The antibody fragment in this study covers a largely helical face of a Rho-binding antiterminator from an unclassified Glaciecola. Nonpolar and aromatic side chains lie there among charged ones, bordered by strands and loops.

Target sequence: MITCKAHDYLEIACMYRLRVRLYMLNGDLIEGLALDTTRTVDNQEAILLERDHDPIKIALIGIESMESITHNSYFSKVDISRV

Starting heavy and light variable domains: VH: QVKLQQSGAEFVKAGASVKLSCKTSGYSSTVKGYHWVKQSPGQGLEWIGEIFRHIDVTNYNQKFKGKATLTVDKSSSTAYMHLNSLTSEDSAVYYCTSMGKKTDSWGQGTTVTVSS VL: DIELTQSPLSLPVSLGDQASISCTSSQSLAVSKNNTLLHWYLQKPGQSPKLLIYTLSNRASGVPDRFSGSGSGTDFTLKISRVEAADLGIYFCSQTKQLPHTFGGGTKLEIK

In silico complex, binder last:
Amino acid sequence: MITCKAHDYLEIACMYRLRVRLYMLNGDLIEGLALDTTRTVDNQEAILLERDHDPIKIALIGIESMESITHNSYFSKVDISRV
Amino acid sequence: QVKLQQSGAEFVKAGASVKLSCKTSGYSSTVKGYHWVKQSPGQGLEWIGEIFRHIDVTNYNQKFKGKATLTVDKSSSTAYMHLNSLTSEDSAVYYCTSMGKKTDSWGQGTTVTVSS
Amino acid sequence: DIELTQSPLSLPVSLGDQASISCTSSQSLAVSKNNTLLHWYLQKPGQSPKLLIYTLSNRASGVPDRFSGSGSGTDFTLKISRVEAADLGIYFCSQTKQLPHTFGGGTKLEIK
């Protein structure tokens, strides 16, 4: 379940084009420039990341936490998915 | 769709304080927070600060730290800006703007006039 | 603070003219090759500012395609291919790369 606070942090990352590191529930690390919040073709909430100019969509429910690589005044690391 | 309605004009003496309001109406679920902007006569726009609805973050332009205090009432979808210790330098039009994906709404502005 | 310098301060035109407004930043506004946090607003007489262009070159909803934004990391241009009466007012550039957000000083587009 994705909280309102988690949605807001994801939107902040996108609005200000922050580079982020996503800690995935499956153990993967995914890094990229936050571009937008969107949906997959099967209507799951997602974040769009730019990686080497090729953006990818990452479903929010698969994200454990998000860390900002870009220095900013909003967050350093925040939880995305709750149990 | 999203509309921001600001409080009415303020005519106050130097040294007083004012509290300006910015009420969100219409469908507001996309509004994540608010910016406040000052427009002085014959001068450009100055960003005062930002405040978020759900996260505990408030950022101020250093120029306005100590002058402006931003708050949000989540239950009424209303943002507030408190300006203290007013001087003639504070006479301006103050705008609130909405923050969020595809929300680009500005309030109509509130004129503050400070007399000596 | 990132300073934005606009020129000209006043731009007199005839209706139907092409108009070009410059904005120069004291620091690069690029966060990646294709992402530059420079925006344009129009404030029509007696109105609040309204977003025209966001992230360098993207037109806001309802903005006609005769408005175009372009530039590099520090030097930016707003072009209006055929000025209409509805385009008159003050144009501001702004940046959101760094706190505090800042605005250019404005360019007044007016009739000769």
């Amino acid at each position: 379940m994705i909280t309102c606070k988690a949605h807001d942090y994801l939107e902040i990352a996108c609005m200000y084009r922050l580079r982020v590191r996503l800690y995935m529930l499956n153990g993967d690390l995914i890094e990229g420039l936050a571009l937008d919040t969107t949906r997959t073709v099967d209507n799951q909430e997602a974040i769009l990341l730019e990686r080497d100019h090729d953006p990818i969509k990452i479903a929010l429910i698969g994200i454990e936490s998000m860390e900002s690589i870009t220095h900013n005044s909003y967050f350093s690391k925040v939880d995305i998915s709750r149990v | 769709q999203v509309k921001l309605q600001q409080s009415g004009a303020e005519f106050v003496k130097a040294g007083a304080s004012v509290k300006l309001s910015c009420k969100t109406s219409g469908y507001s679920s996309t509004v994540k927070g608010y910016h406040w902007v000052k427009q002085s006569p014959g001068q450009g726009l100055e960003w005062i600060g930002e405040i978020f609805r759900h996260i505990d973050v408030t950022n101020y332009n250093q120029k306005f730290k100590g002058k402006a205090t931003l708050t949000v009432d989540k239950s009424s979808s209303t943002a507030y800006m408190h300006l203290n210790s007013l001087t003639s330098e504070d006479s301006a039009v103050y705008y609130c703007t909405s923050m969020g994906k595809k929300t680009d709404s500005w309030g109509q502005g509130t004129t503050v006039t400070v007399s000596s | 603070d990132i300073e934005l310098t606009q020129s000209p301060l006043s731009l007199p035109v005839s209706l139907g003219d092409q108009a070009s407004i410059s904005c120069t930043s004291s620091q690069s506004l690029a966060v990646s090759k294709n992402n530059t946090l420079l925006h344009w607003y129009l404030q029509k007489p007696g109105q609040s500012p309204k977003l025209l262009i966001y992230t360098l070159s993207n037109r806001a909803s309802g903005v006609p395609d005769r408005f175009s934004g372009s530039g590099s990391g520090t030097d930016f241009t707003l072009k209006i291919s055929r000025v209409e009466a509805a385009d008159l007012g003050i144009y501001f550039c702004s940046q959101t790369k760094q706190l505090p957000h800042t605005f250019g000083g404005g360019t007044k587009l007016e009739i000769k």

Residues are numbered sequentially along each chain, not by an antibody convention. The structures and binding outcomes are all predictions, with no measured affinities behind them. Each candidate makes one change to the parent sequence, the best design so far, and is compared with it.

## Light L99→Y

Light L99, in CDR-L3, only grazes target S73 and Y74. Replacing it with tyrosine is predicted to be very harmful. The candidate cannot be placed reliably on the target, perhaps because this loop edge has too little room for a hydroxyl-bearing ring.

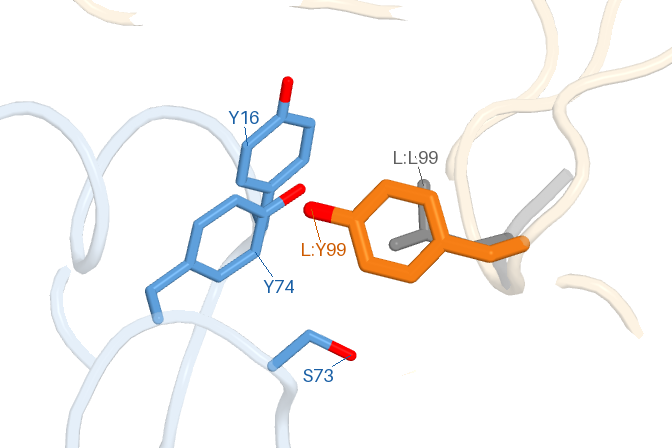
Light L99→Y overlaid on the parent pose, with the old side chain gray, the new one orange and target Y16, S73 and Y74 blue. Dashes in these pictures mark polar contacts in a single prediction; the description keeps to bonds found in a majority of the models.

## Heavy I55→D

Heavy I55, in CDR-H2, rests against target K5, Y9 and I12. With aspartate here, the antibody is expected to be a much weaker binder. No dependable binding arrangement emerges. A carboxylate probably suits this largely nonpolar patch poorly, despite the nearby lysine.

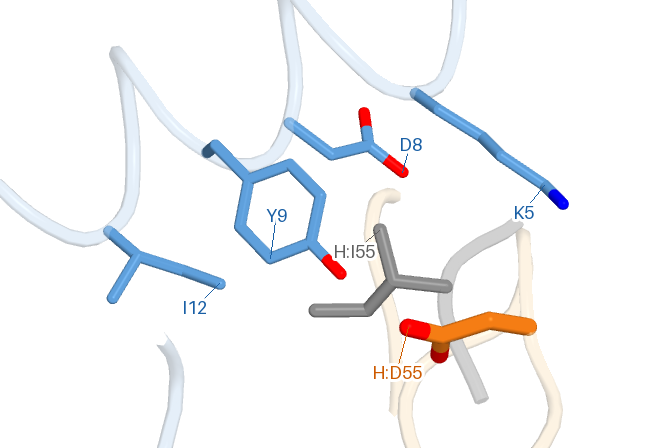
Heavy I55→D overlaid on the parent pose, beside target K5, D8, Y9 and I12.

## Light L99→F

Phenylalanine now replaces the leucine that brushes target S73 and Y74. This candidate is predicted to bind more weakly. The ring does lie against target Y74, so added contact need not mean improvement. Both aromatic results suggest that the position tolerates bulk poorly.

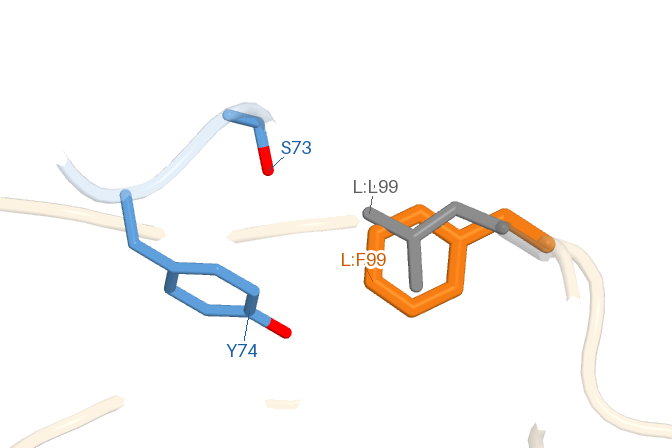
Light L99→F beside target S73 and Y74.

## Heavy K32→L

Heavy K32, in CDR-H1, lies against target D8 and E11 and forms a salt bridge with D8. The change to leucine is predicted to be beneficial, and the candidate becomes the parent sequence. Leucine touches the same residues without the bridge, while heavy K101 gains a hydrogen bond to target T37. An exposed ion pair often contributes little because water competes for both charges, so compact packing may be worth more here.

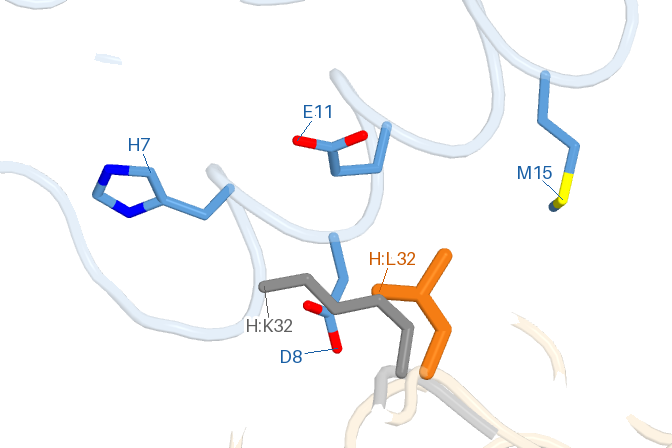
Heavy K32→L among target H7, D8, E11 and M15.

## Heavy M99→K

Heavy M99, in CDR-H3, contacts target M15. A lysine in its place is predicted to make the antibody bind more tightly, and this change is also carried forward. Its hydrocarbon stem can stand in for methionine, and the M15 contact persists. Heavy L32 now reaches target I12, and heavy H54 reaches target K5. The benefit may come from closer seating along the helix, since the new charge has no evident partner.

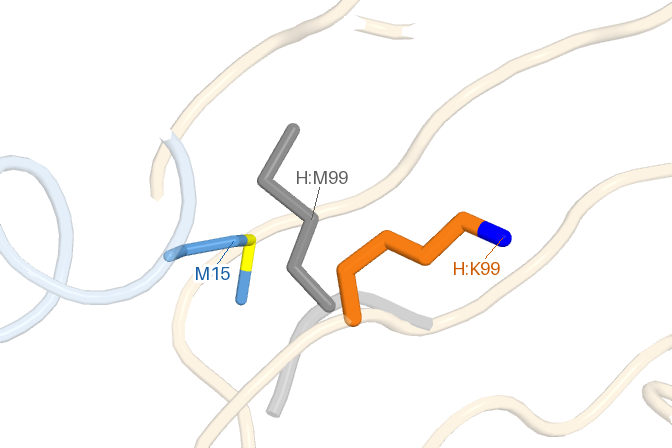
Heavy M99→K beside target M15.

## Heavy E50→Q

Heavy E50, in CDR-H2, hydrogen bonds to target Y16 and Y74 and leans on Y74. Glutamine is predicted to be neutral, leaving the parent sequence in place. The amide preserves these interactions, although heavy K101 loses contact with target E11 and light V31 with target L33. The tyrosines appear not to require a negative charge.

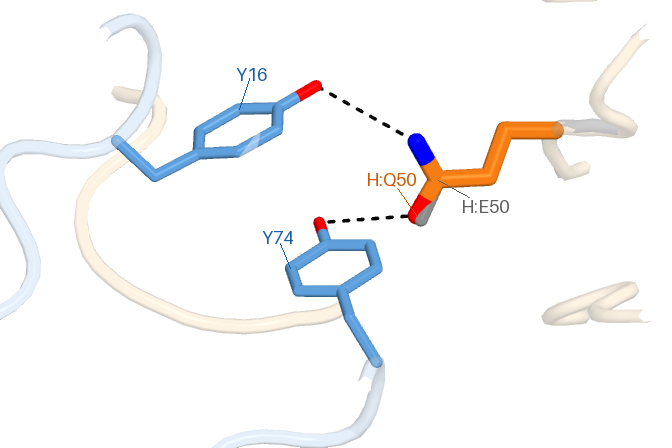
Heavy E50→Q with target Y16 and Y74.

## Heavy F52→W

Heavy F52, in CDR-H2, sits against target I12 and Y74. Enlarging it to tryptophan is predicted to be strongly deleterious. The indole leaves Y74 and meets target E11, I12 and M15. Heavy H54 and I55 gain interactions with target D8, but heavy L32 loses I12 and M15, and I55 loses I12. The larger ring seems to displace its neighbours from the nonpolar patch.

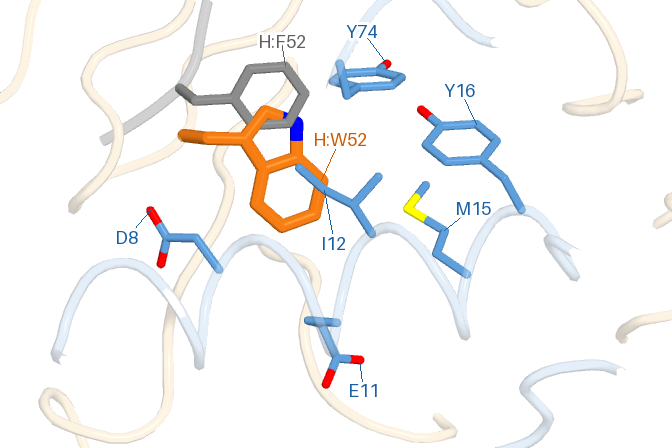
Heavy F52→W among target D8, E11, I12, M15, Y16 and Y74.

## Light H101→D

Light H101, in CDR-L3, lies against target Y16. The aspartate candidate is predicted to bind far more weakly. Its position on the target is uncertain, but a short, charged side chain is plausibly a poor substitute for a ring beside tyrosine.

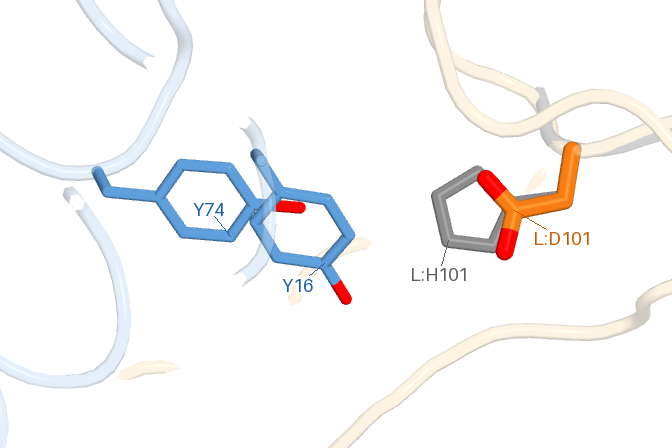
Light H101→D overlaid on the parent pose, near target Y16 and Y74.

## Light L37→F

Light L37, in CDR-L1, nestles against target Y16 and R17. Phenylalanine is predicted to be harmful. It keeps those contacts, yet heavy K99 parts from target M15, and light V31 from target R17 and L33. The extra bulk may prop the surfaces apart.

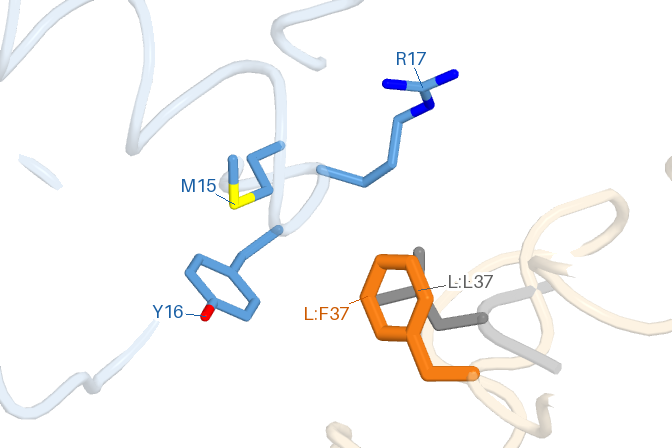
Light L37→F beside target M15, Y16 and R17.

## Heavy G100→D

Heavy G100, in CDR-H3, makes only glancing contact with target M15. An aspartate here is expected to give a weaker binder. It finds no lasting partner on the target. The contacts leave the loss unexplained, though the loop may need glycine's flexibility.

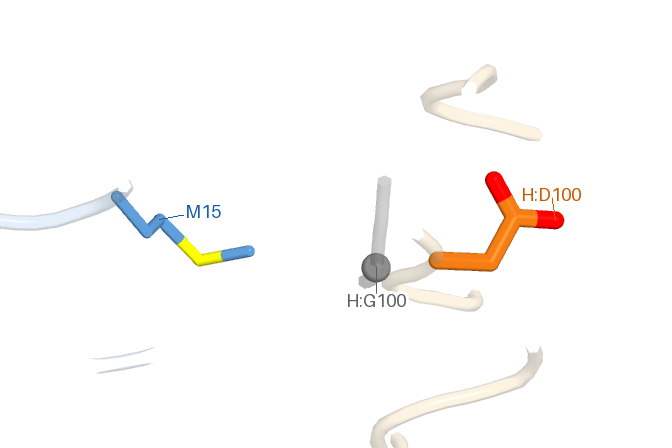
Heavy G100→D near target M15.

## Light L37→K

Lysine takes the place of the leucine adjoining target Y16 and R17. The change is predicted to be severely deleterious, and no reliable complex emerges. A positive charge beside the arginine is a likely liability. Together with phenylalanine, this points to a preference for a modest, nonpolar side chain.

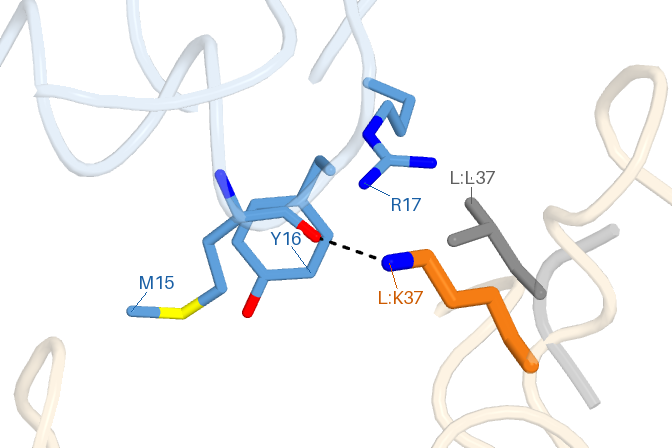
Light L37→K overlaid on the parent pose, near target M15, Y16 and R17.

## Heavy I55→K

The isoleucine covering target K5, Y9 and I12 becomes lysine. Much weaker binding is predicted. The lysine makes no persistent target contact, while heavy L32 loses target E11 and heavy H54 loses target C4. New polar links form, from heavy R53 and H54 to target D8 and from heavy D56 to target K5, but apparently do not compensate. Either charge at position 55 seems to forfeit valuable hydrophobic packing.

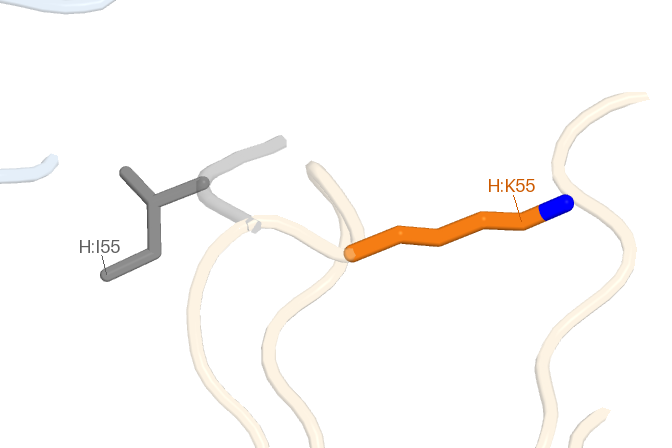
Heavy I55→K with the parent antibody overlaid on the new pose, where no target residue is near enough to draw.

## Heavy E50→S

Serine shortens the side chain that hydrogen bonds to target Y16 and Y74. This is predicted to be very harmful. The serine holds no consistent target contact, and the antibody shifts position. Although polar, it is probably too short to reach the tyrosines as glutamate and glutamine do.

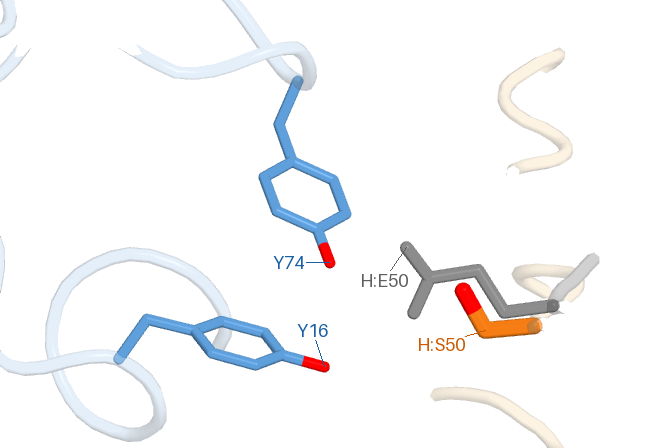
Heavy E50→S with target Y16 and Y74.

## Heavy E50→K

Lysine reverses the charge of the glutamate bonded to target Y16 and Y74. The candidate is expected to be a far weaker binder, and its placement is unresolved. Lysine has length but cannot accept hydrogen bonds, suggesting that the site needs both reach and an acceptor.

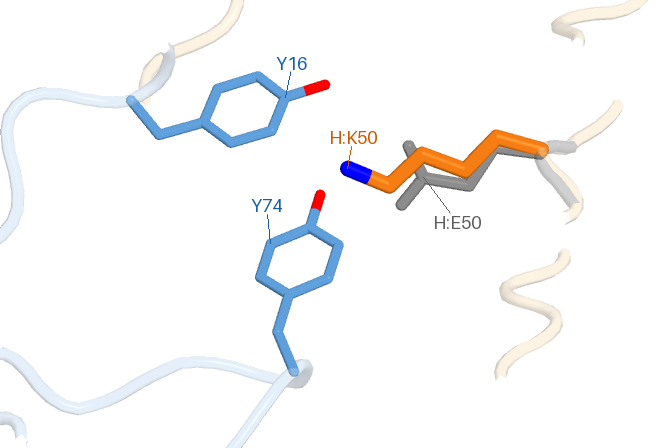
Heavy E50→K overlaid on the parent pose, near target Y16 and Y74.

## Light N34→D

Light N34, in CDR-L1, just skims target E50. Aspartate is predicted to be harmless but no improvement, so it is not retained. It has no sustained target contact, consistent with a peripheral position that can keep clear of the like charge.

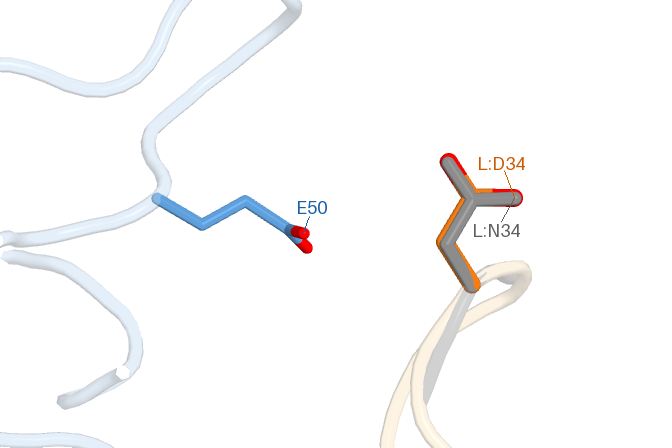
Light N34→D near target E50.

## Light S32→N

Light S32, in CDR-L1, hydrogen bonds to target E50. Asparagine is predicted to be neutral, and the parent sequence stands. The bond survives, and light N34 also bonds to that glutamate. Extra hydrogen bonding at this rim may simply replace bonds to water.

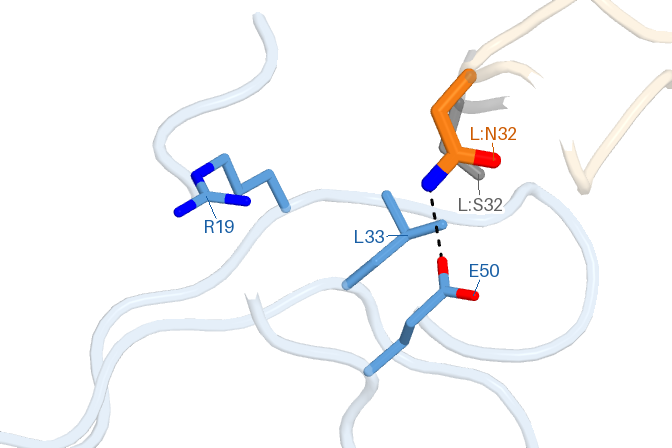
Light S32→N with target R19, L33 and E50.

## What the target asks of a binder

The best design carries heavy K32→L and M99→K. It is predicted to bind more tightly than the starting antibody, with a confidently modelled interface.

Final sequences: VH: QVKLQQSGAEFVKAGASVKLSCKTSGYSSTVLGYHWVKQSPGQGLEWIGEIFRHIDVTNYNQKFKGKATLTVDKSSSTAYMHLNSLTSEDSAVYYCTSKGKKTDSWGQGTTVTVSS VL: DIELTQSPLSLPVSLGDQASISCTSSQSLAVSKNNTLLHWYLQKPGQSPKLLIYTLSNRASGVPDRFSGSGSGTDFTLKISRVEAADLGIYFCSQTKQLPHTFGGGTKLEIK

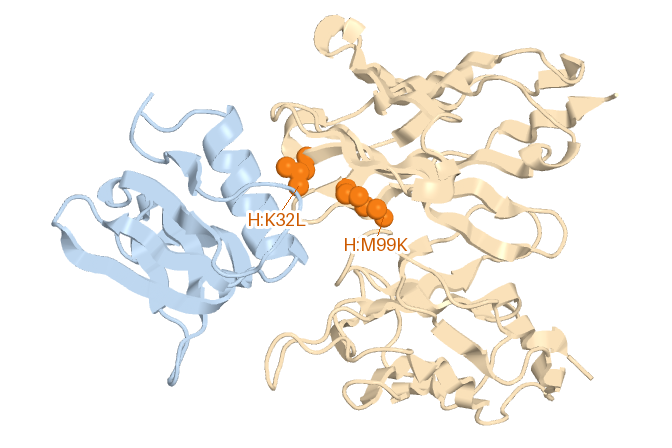
The final complex, with the target pale blue, the antibody pale orange and side chains that differ from the start as orange spheres.

The predictions favor closely fitted, nonpolar cover for the helical patch around target Y9, I12 and M15: leucine at heavy 32, phenylalanine at heavy 52 and isoleucine at heavy 55. Beside target M15, they prefer lysine to methionine at heavy 99, and glycine to aspartate at heavy 100.

Target Y16 and Y74 appear to want a long hydrogen-bond acceptor, glutamate or glutamine, at heavy 50. Light L37 and H101 supply the favored packing around Y16. At the edges, heavy K101 pairs with target D36 and T37, and light N35 bonds to target R17 and E50, though neither position was varied. Light 32 and 34 tolerate the conservative polar changes tried.

The predictions disfavor larger rings at heavy 52, light 37 and light 99, charge at heavy 55 or light 37, aspartate at light 101, and a short or positive side chain at heavy 50. A new contact offers little when it comes at the expense of neighbouring packing.